# Nanobody substitutions against a four-helix bundle protein

The target is a four-helix bundle protein from Pseudomonadota: MFVKYDELRVYKLAYSSALDIHHQSLQFPKIEQYGGLADQLRCSSKSICANIAEGLEKLSSRDEEKRFLSIARGSCAEVIIWLKFCRDLKYLSAESSAQFIQNYDDISKMIYAMIQKRKKNS

The starting nanobody, numbered sequentially along its chain, is: QVQLAESGGGLVQPGGSLRLSCSASGGTVLPYEMGWYRQAPGKQRELVASIIGLYYPYTNYADSVKGRFTISRDNVEKRVYLEMNNLKPEDTAVYYCNAERGNSEYWGQGTQVTVSS

The predicted pose of the binder on its target:
């Protein structure tokens, strides 16, 4: 069954989360805005979206699909690391940090389930 | 564990308006994915509106309510709203608040909306 990537629940979550990350990062100190934690967060969070989209392109092989989804999961782990720095440096409140960390952990688990489903079908 | 509670239901005349509210408790944050469903007697539960995201949310609506209903969220008060305008008898149903978090799904108890002359 062909499913367009932008109809996927996990893609919508990842995209909305990347916009929220971008919004929150604008509040970070100026030193972080260029080459710092704000830039790292924005890049890593948007990479998740790009890799989900690329893996789900209509003619991707199952191996290519799994590879891009695995890269997207790696970017989830990276975002979580940056969020922990932002929490500990107090660029984000404990509540906001917990919210984002939980959300990216959820996205990672959803991508993992997709990878496992592809393994069974190949 | 997230617990959801709906309010704002009632009896209203055709063409009237109601605002439903859903509060979320038991967690530290309002779930990222929330929505409203409804179920009329003898029918399957159907999606009415959904909202995904915090600051830049997507919204989605059933065709039957598009242009009349509006979903919104208040992250400070940890509430999701359904503003229902130009209500019709076919909108009569129990309305349920829903939240999803990862692979978990949460439902409220429901609130009755009755549109009748």
């Amino acid at each position: 069954m062909f499913v367009k990537y932008d109809e996927l629940r996990v893609y919508k979550l990842a995209y909305s989360s990347a916009l929220d990350i971008h919004h929150q990062s604008l509040q970070f100190p100026k030193i972080e805005q260029y080459g710092g934690l704000a830039d790292q967060l924005r890049c890593s969070s948007k990479s998740i979206c790009a890799n989900i989209a690329e893996g789900l392109e209509k003619l991707s092989s199952r191996d290519e699909e799994k590879r891009f989804l695995s890269i997207a999961r790696g970017s989830c782990a990276e975002v979580i690391i940056w969020l922990k720095f932002c929490r500990d440096l107090k660029y984000l409140s404990a509540e906001s940090s917990a919210q984002f960390i939980q959300n990216y952990d959820d996205i990672s688990k959803m991508i993992y389930a997709m990878i496992q489903k592809r393994k069974k079908n190949s | 564990q997230v617990q959801l509670a709906e309010s704002g239901g009632g009896l209203v005349q055709p063409g009237g308006s109601l605002r439903l509210s859903c509060s979320a408790s038991g967690g530290t944050v309002l779930p990222y994915e929330m929505g409203w469903y409804r179920q009329a007697p003898g029918k399957q539960r159907e999606l009415v509106a959904s909202i995904i995201g915090l600051y830049y949310p997507y919204t989605n609506y059933a065709d039957s309510v598009k242009g009349r209903f509006t979903i919104s969220r208040d992250n400070v008060e940890k509430r999701v709203y359904l503003e229902m305008n130009n209500l019709k008898p076919e909108d009569t149903a129990v309305y349920y608040c829903n939240a999803e978090r990862g692979n978990s799904e949460y439902w409220g108890q429901g609130t009755q909306v009755t549109v009748s002359s």

All structures and binding outcomes described here are computed, not measured.

Trial 1. I52L, in the nanobody's CDR2, leaves predicted affinity about the same. Isoleucine only grazes target L13 and S16, whereas leucine rests against both and reaches K12. The added contact brings no clear benefit, and the starting design remains the parent sequence.

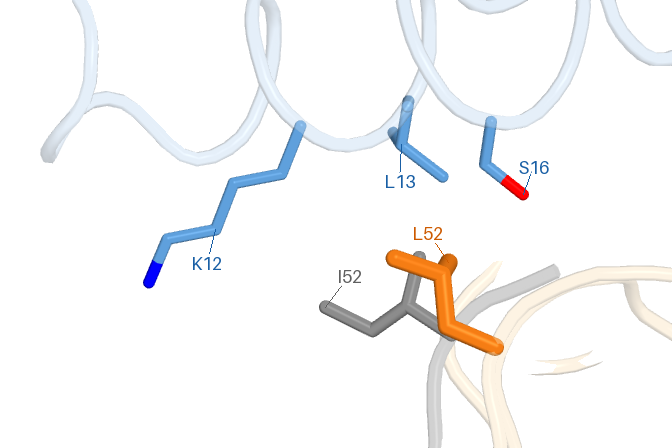
I52L beside target K12, L13 and S16, with the old side chain gray, the new one orange and target residues blue. Dashes in these pictures mark polar contacts in a single prediction; only those that persist from model to model count as bonds in the text.

Trial 2. With T28I in CDR1, the ranking is essentially unchanged. Threonine has no steady contact, and isoleucine merely brushes target E95, probably too far out for its greater hydrophobicity to matter. It is not kept.

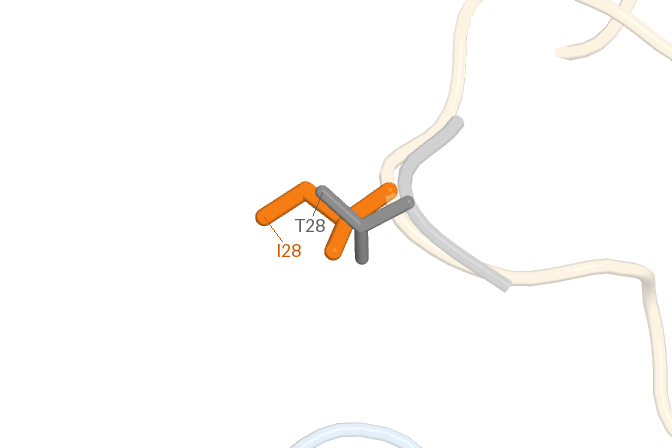
T28I, with no target residue close enough to be drawn.

Trial 3. T28I+I52T+S104T ranks level with the parent sequence. Binder T52 lies against target L13 and makes a backbone hydrogen bond to S16, but I28 only skims target A98, and CDR3 position 104 has no steady contact before or after. None is retained.

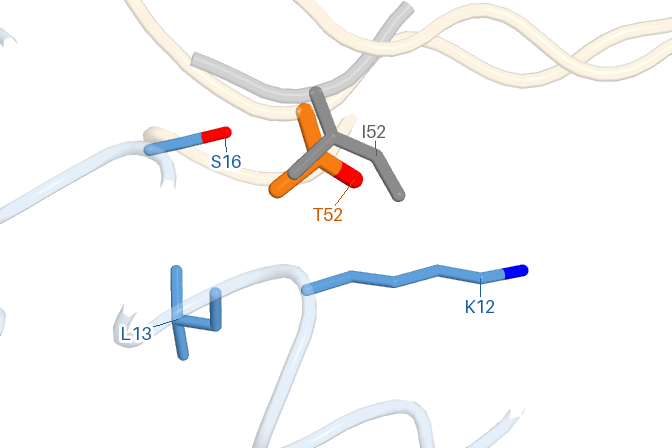
I52T near target K12, L13 and S16.

Trial 4. I52L+Y56A+Y58L, all in CDR2, ranks higher and becomes the parent sequence. Binder L52 contacts target K12, L13 and S16. A56 keeps the backbone hydrogen bond to target D20 but lies against L19 instead of H23. L58 covers target Y15, S16 and L19, where tyrosine only grazed S16. Since I52L alone was neutral, the gain probably involves the smaller side chains fitting this partly hydrophobic helix face.

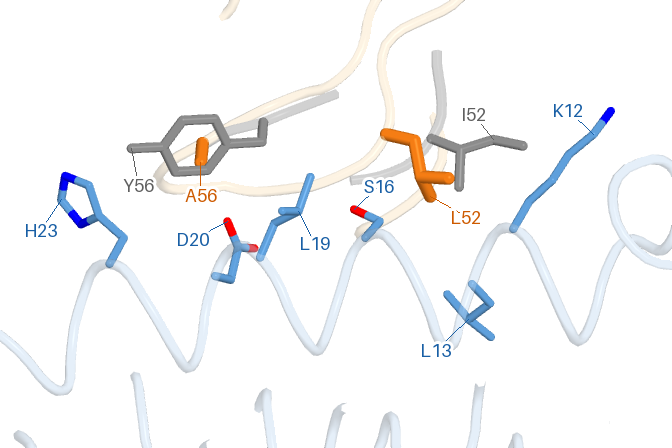
Y56A and I52L with target K12, L13, S16, L19, D20 and H23.

Trial 5. Y32M, in CDR1, is predicted to bind more tightly and is carried forward. Tyrosine made hydrogen bonds to target S16, S17 and D20. Methionine gives these up and nestles against L13, S16, S17 and N103, while binder Y55 gains a hydrogen bond to target Q99. A flexible, nonpolar chain may fit here better than a rigid ring, despite the polar surroundings.

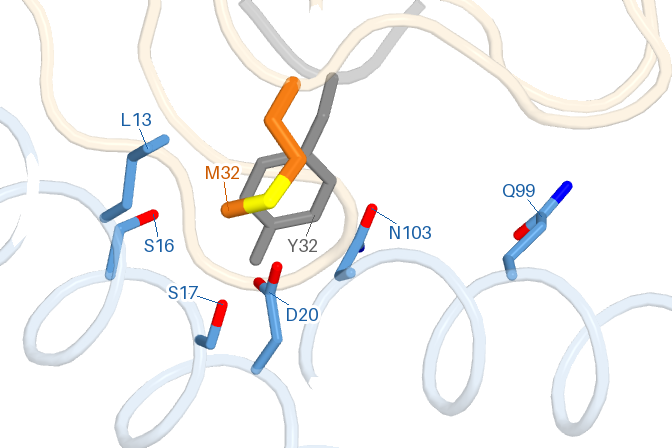
Y32M among target L13, S16, S17, D20, Q99 and N103.

Trial 6. With L54G in CDR2, the modelled interaction gets much weaker. Leucine rested on target Q99 and made a backbone hydrogen bond to D20; glycine barely reaches S16 and D20. Binder L52 also loses its backbone bond to target S16, suggesting that the side chain at 54 helps hold the loop in place. Leucine stays.

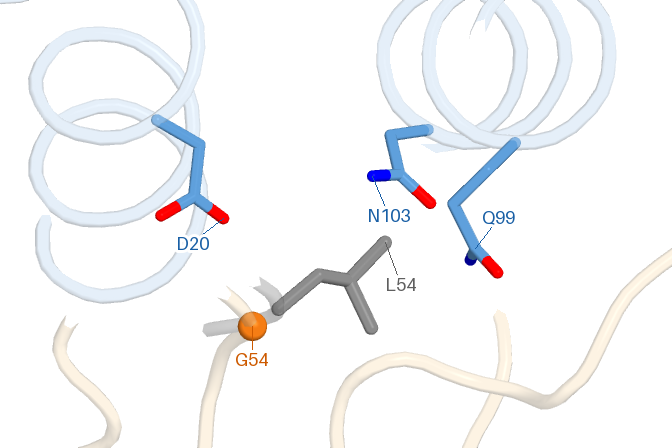
L54G beside target D20, Q99 and N103.

Trial 7. L52Y+Y55I ranks far lower and is discarded. No reliable pose emerges, so the new contacts are unknown. Binder Y55 had spanned target D20, H23, Q24 and F100, with hydrogen bonds to S96 and Q99. Losing that ring could be costly, as could crowding target K12 and S16 with a tyrosine at 52.

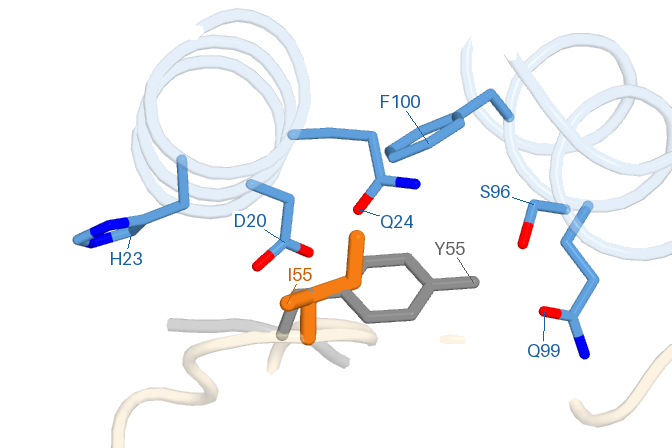
Y55I with target D20, H23, Q24, S96, Q99 and F100.

Trial 8. Predicted affinity is higher for L54I+Y55W, which becomes the parent sequence. Binder I54 preserves leucine's contacts. W55 loses tyrosine's hydrogen bonds to target S96 and Q99 but lies across both, along with D20, H23, Q24 and F100. Binder R101 also gains a salt bridge to target D106. The broad indole plausibly suits this surface spanning two helices, although neither substitution is tested alone.

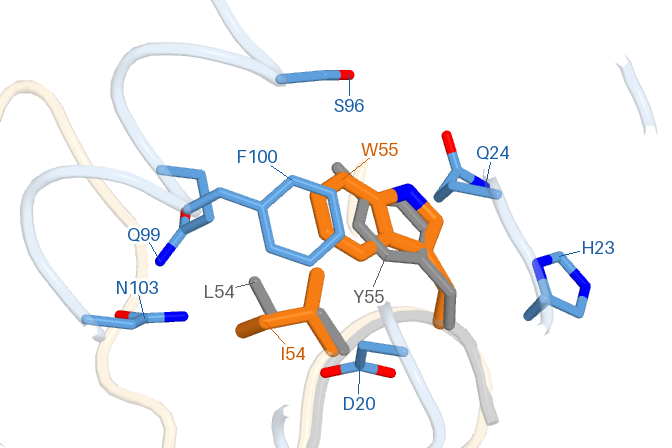
Y55W and L54I with target D20, H23, Q24, S96, Q99, F100 and N103.

Trial 9. V29L+L30Y, in CDR1, ranks lower and is not kept. Binder position 29 still touches target A98, Q99 and Q102, and position 30 retains its backbone hydrogen bond to Q99. Binder K78 even gains a salt bridge to target E95, so the contacts do not explain the decline.

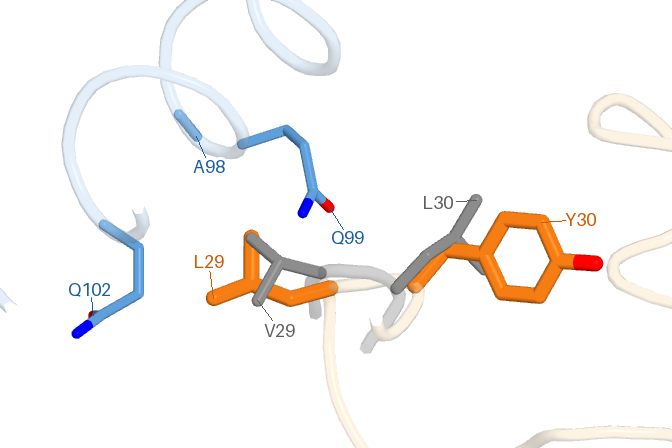
V29L and L30Y near target A98, Q99 and Q102.

Trial 10. L52S+W55F+A56M is predicted to bind far more weakly and is dropped. Backbone hydrogen bonds survive, but binder S52 no longer packs against target K12 and S16, F55 covers only Q24, S96 and F100, and M56 trades L19 for H23. Poorer packing across CDR2 is a likely cause, with no single substitution isolated.

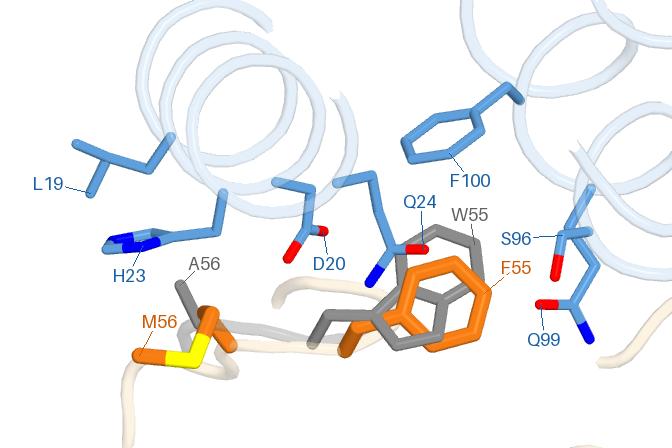
W55F and A56M with target L19, D20, H23, Q24, S96, Q99 and F100.

Trial 11. For L30Y+G53E+G102N, predicted affinity is much lower, and the parent sequence stands. The variant has no dependable pose. Binder G53 in CDR2 and G102 in CDR3 had made backbone hydrogen bonds to target S16 and R9, respectively. Such close approaches may leave little room for a side chain.

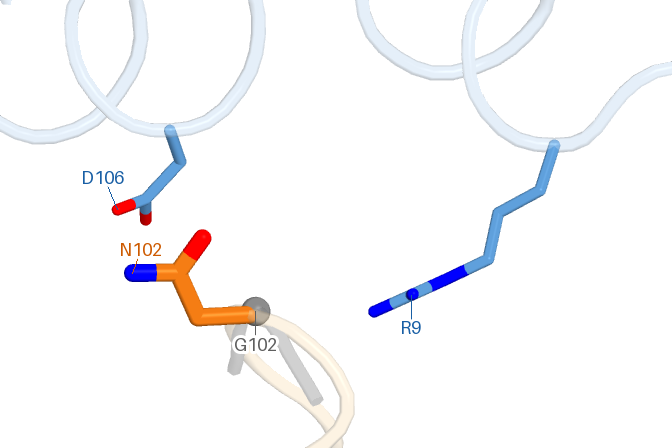
G102N near target R9 and D106, with the variant laid onto the parent sequence's pose.

Trial 12. M32Y weakens the modelled interaction, so methionine stays. Tyrosine regains hydrogen bonds to target D20 and the S16 backbone but lacks methionine's contact with L13, and binder R101 loses its salt bridge to target D106. As in trial 5, fit appears to matter more here than hydrogen bonding.

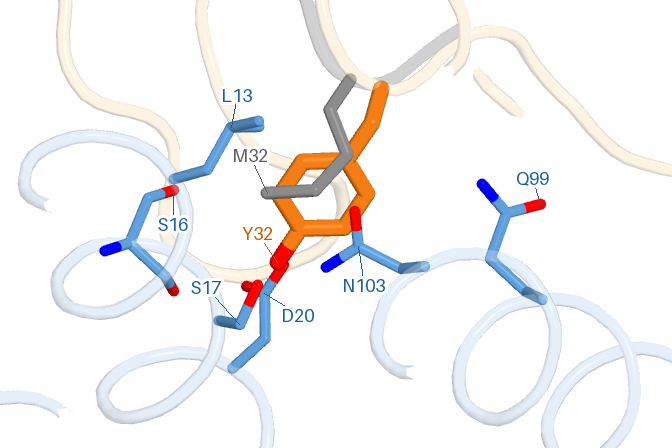
M32Y among target L13, S16, S17, D20, Q99 and N103.

Trial 13. V29S+G53T ranks far lower and is set aside. With no trustworthy pose, the cause is uncertain. Serine removes the nonpolar side chain that rested on target A98, Q99 and Q102, while threonine adds a branched one where binder G53 met target S16.

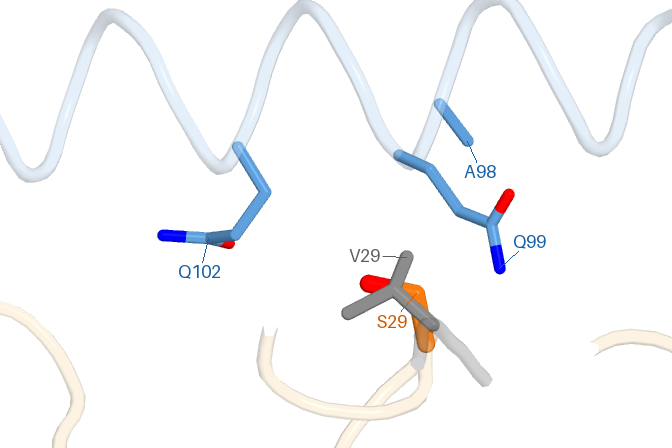
V29S beside target A98, Q99 and Q102.

Trial 14. A56Y is predicted to bind much more weakly, and alanine is retained. Tyrosine exchanges contact with target L19 for packing and a hydrogen bond at H23. Meanwhile, binder W55 loses target H23 and Q24, and binder G53 loses its bond to target S16. The large ring seems to displace its neighbors, which supports a role for Y56A in trial 4.

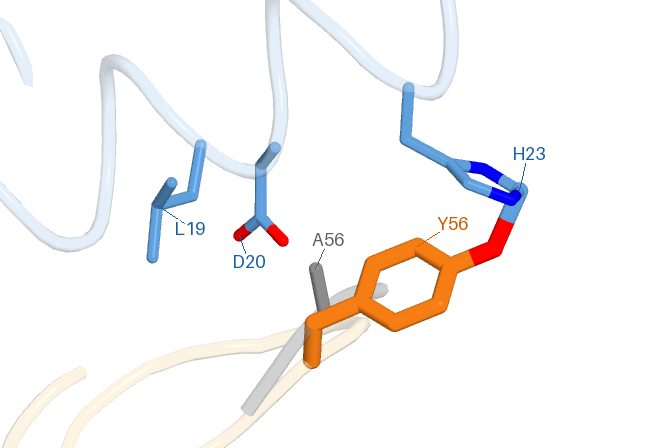
A56Y beside target L19, D20 and H23.

Trial 15. R101A, in CDR3, lowers predicted affinity and is not adopted. Arginine lay along target Q102, hydrogen bonded to it and formed a salt bridge with D106. Alanine only brushes target R9, presumably lacking both the reach and the charge this site favors.

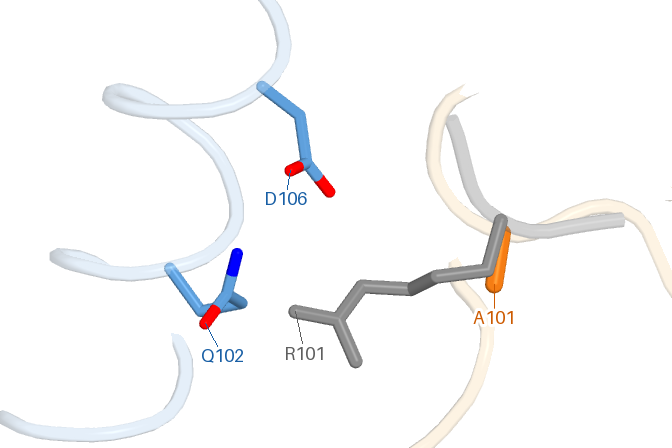
R101A near target Q102 and D106.

Trial 16. L30Y+L52V+G53K ranks far lower and is discarded. No pose is reliable. Valine shortens the side chain that met target K12 and S16, and lysine puts bulk and charge at binder position 53. Every variant replacing G53 has lost a convincing pose, though each also carries other substitutions.

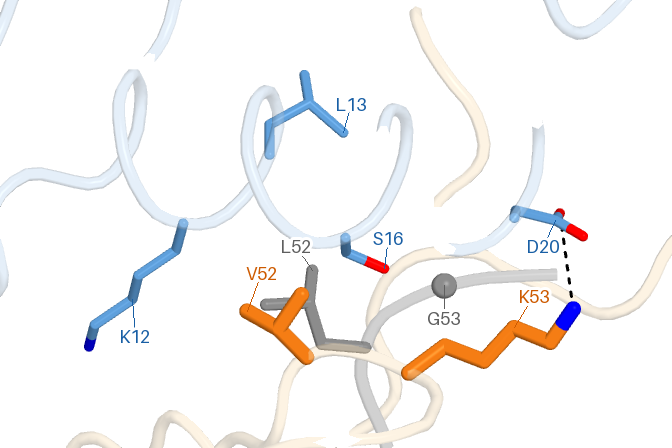
L52V and G53K with target K12, L13, S16 and D20.

Trial 17. With L52S+I54E+R101P, the modelled interaction gets much weaker, and the parent sequence is kept. The nanobody adopts a different pose, with its S52 bonding to target Q99 instead of S16. Binder P101 has no steady contact. E54 keeps the backbone bond to target D20 but loses Q99, and its negative charge may be unwelcome near the aspartate.

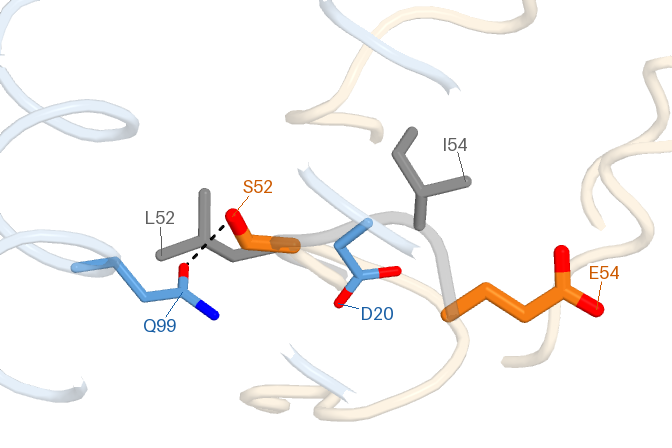
L52S and I54E near target D20 and Q99, with the old binder laid onto the new pose.

Trial 18. Predicted affinity is far lower for L30I+L52H+L58F, which is not kept. Binder I30 preserves the backbone bond to target Q99, and F58 covers Y15, S16 and L19, but H52 only grazes S16. Binder G53 loses its bond to target S16, and binder E33 its salt bridge to target R9. The new rings may unseat CDR2, though their effects cannot be separated.

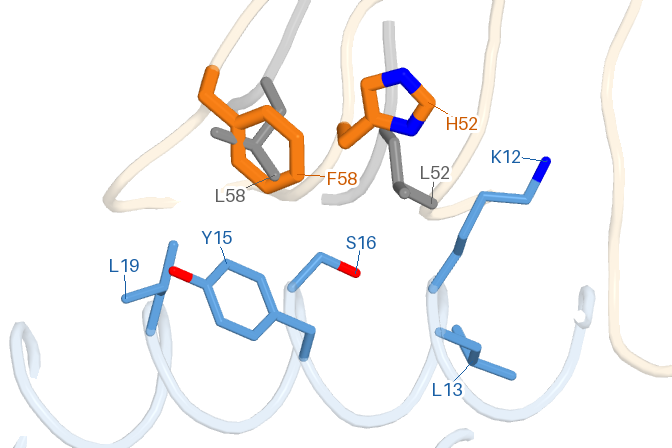
L58F and L52H with target K12, L13, Y15, S16 and L19.

The best design comes from trial 8. It carries Y32M+I52L+L54I+Y55W+Y56A+Y58L, has a confidently predicted interface and ranks far higher than the start.

Its sequence is: QVQLAESGGGLVQPGGSLRLSCSASGGTVLPMEMGWYRQAPGKQRELVASILGIWAPLTNYADSVKGRFTISRDNVEKRVYLEMNNLKPEDTAVYYCNAERGNSEYWGQGTQVTVSS

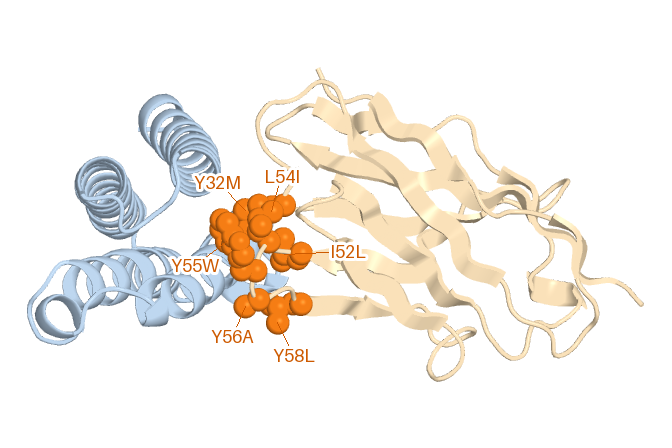
The final complex, with the target pale blue, the binder pale orange and side chains that differ from the start shown as orange spheres.

Against this target, the predictions favor a closely fitted, largely nonpolar CDR2 whose backbone hydrogen bonds to target S16 and D20. Single substitutions give the firmest guidance: methionine over tyrosine at binder 32, against target L13 and N103; an aliphatic side chain over glycine at 54, against target Q99; alanine over tyrosine at 56, beside target L19; and arginine over alanine at 101, reaching target Q102 and D106.

Combined substitutions suggest a broad aromatic at binder 55, leucines at 52 and 58, valine at 29 and glycine at 53. Binder E33 and E100 form salt bridges with target R9, although neither is varied. The predictions argue against added bulk at binder 53 or 56, rings at 52, and extra hydrogen bonds bought at the expense of neighboring contacts.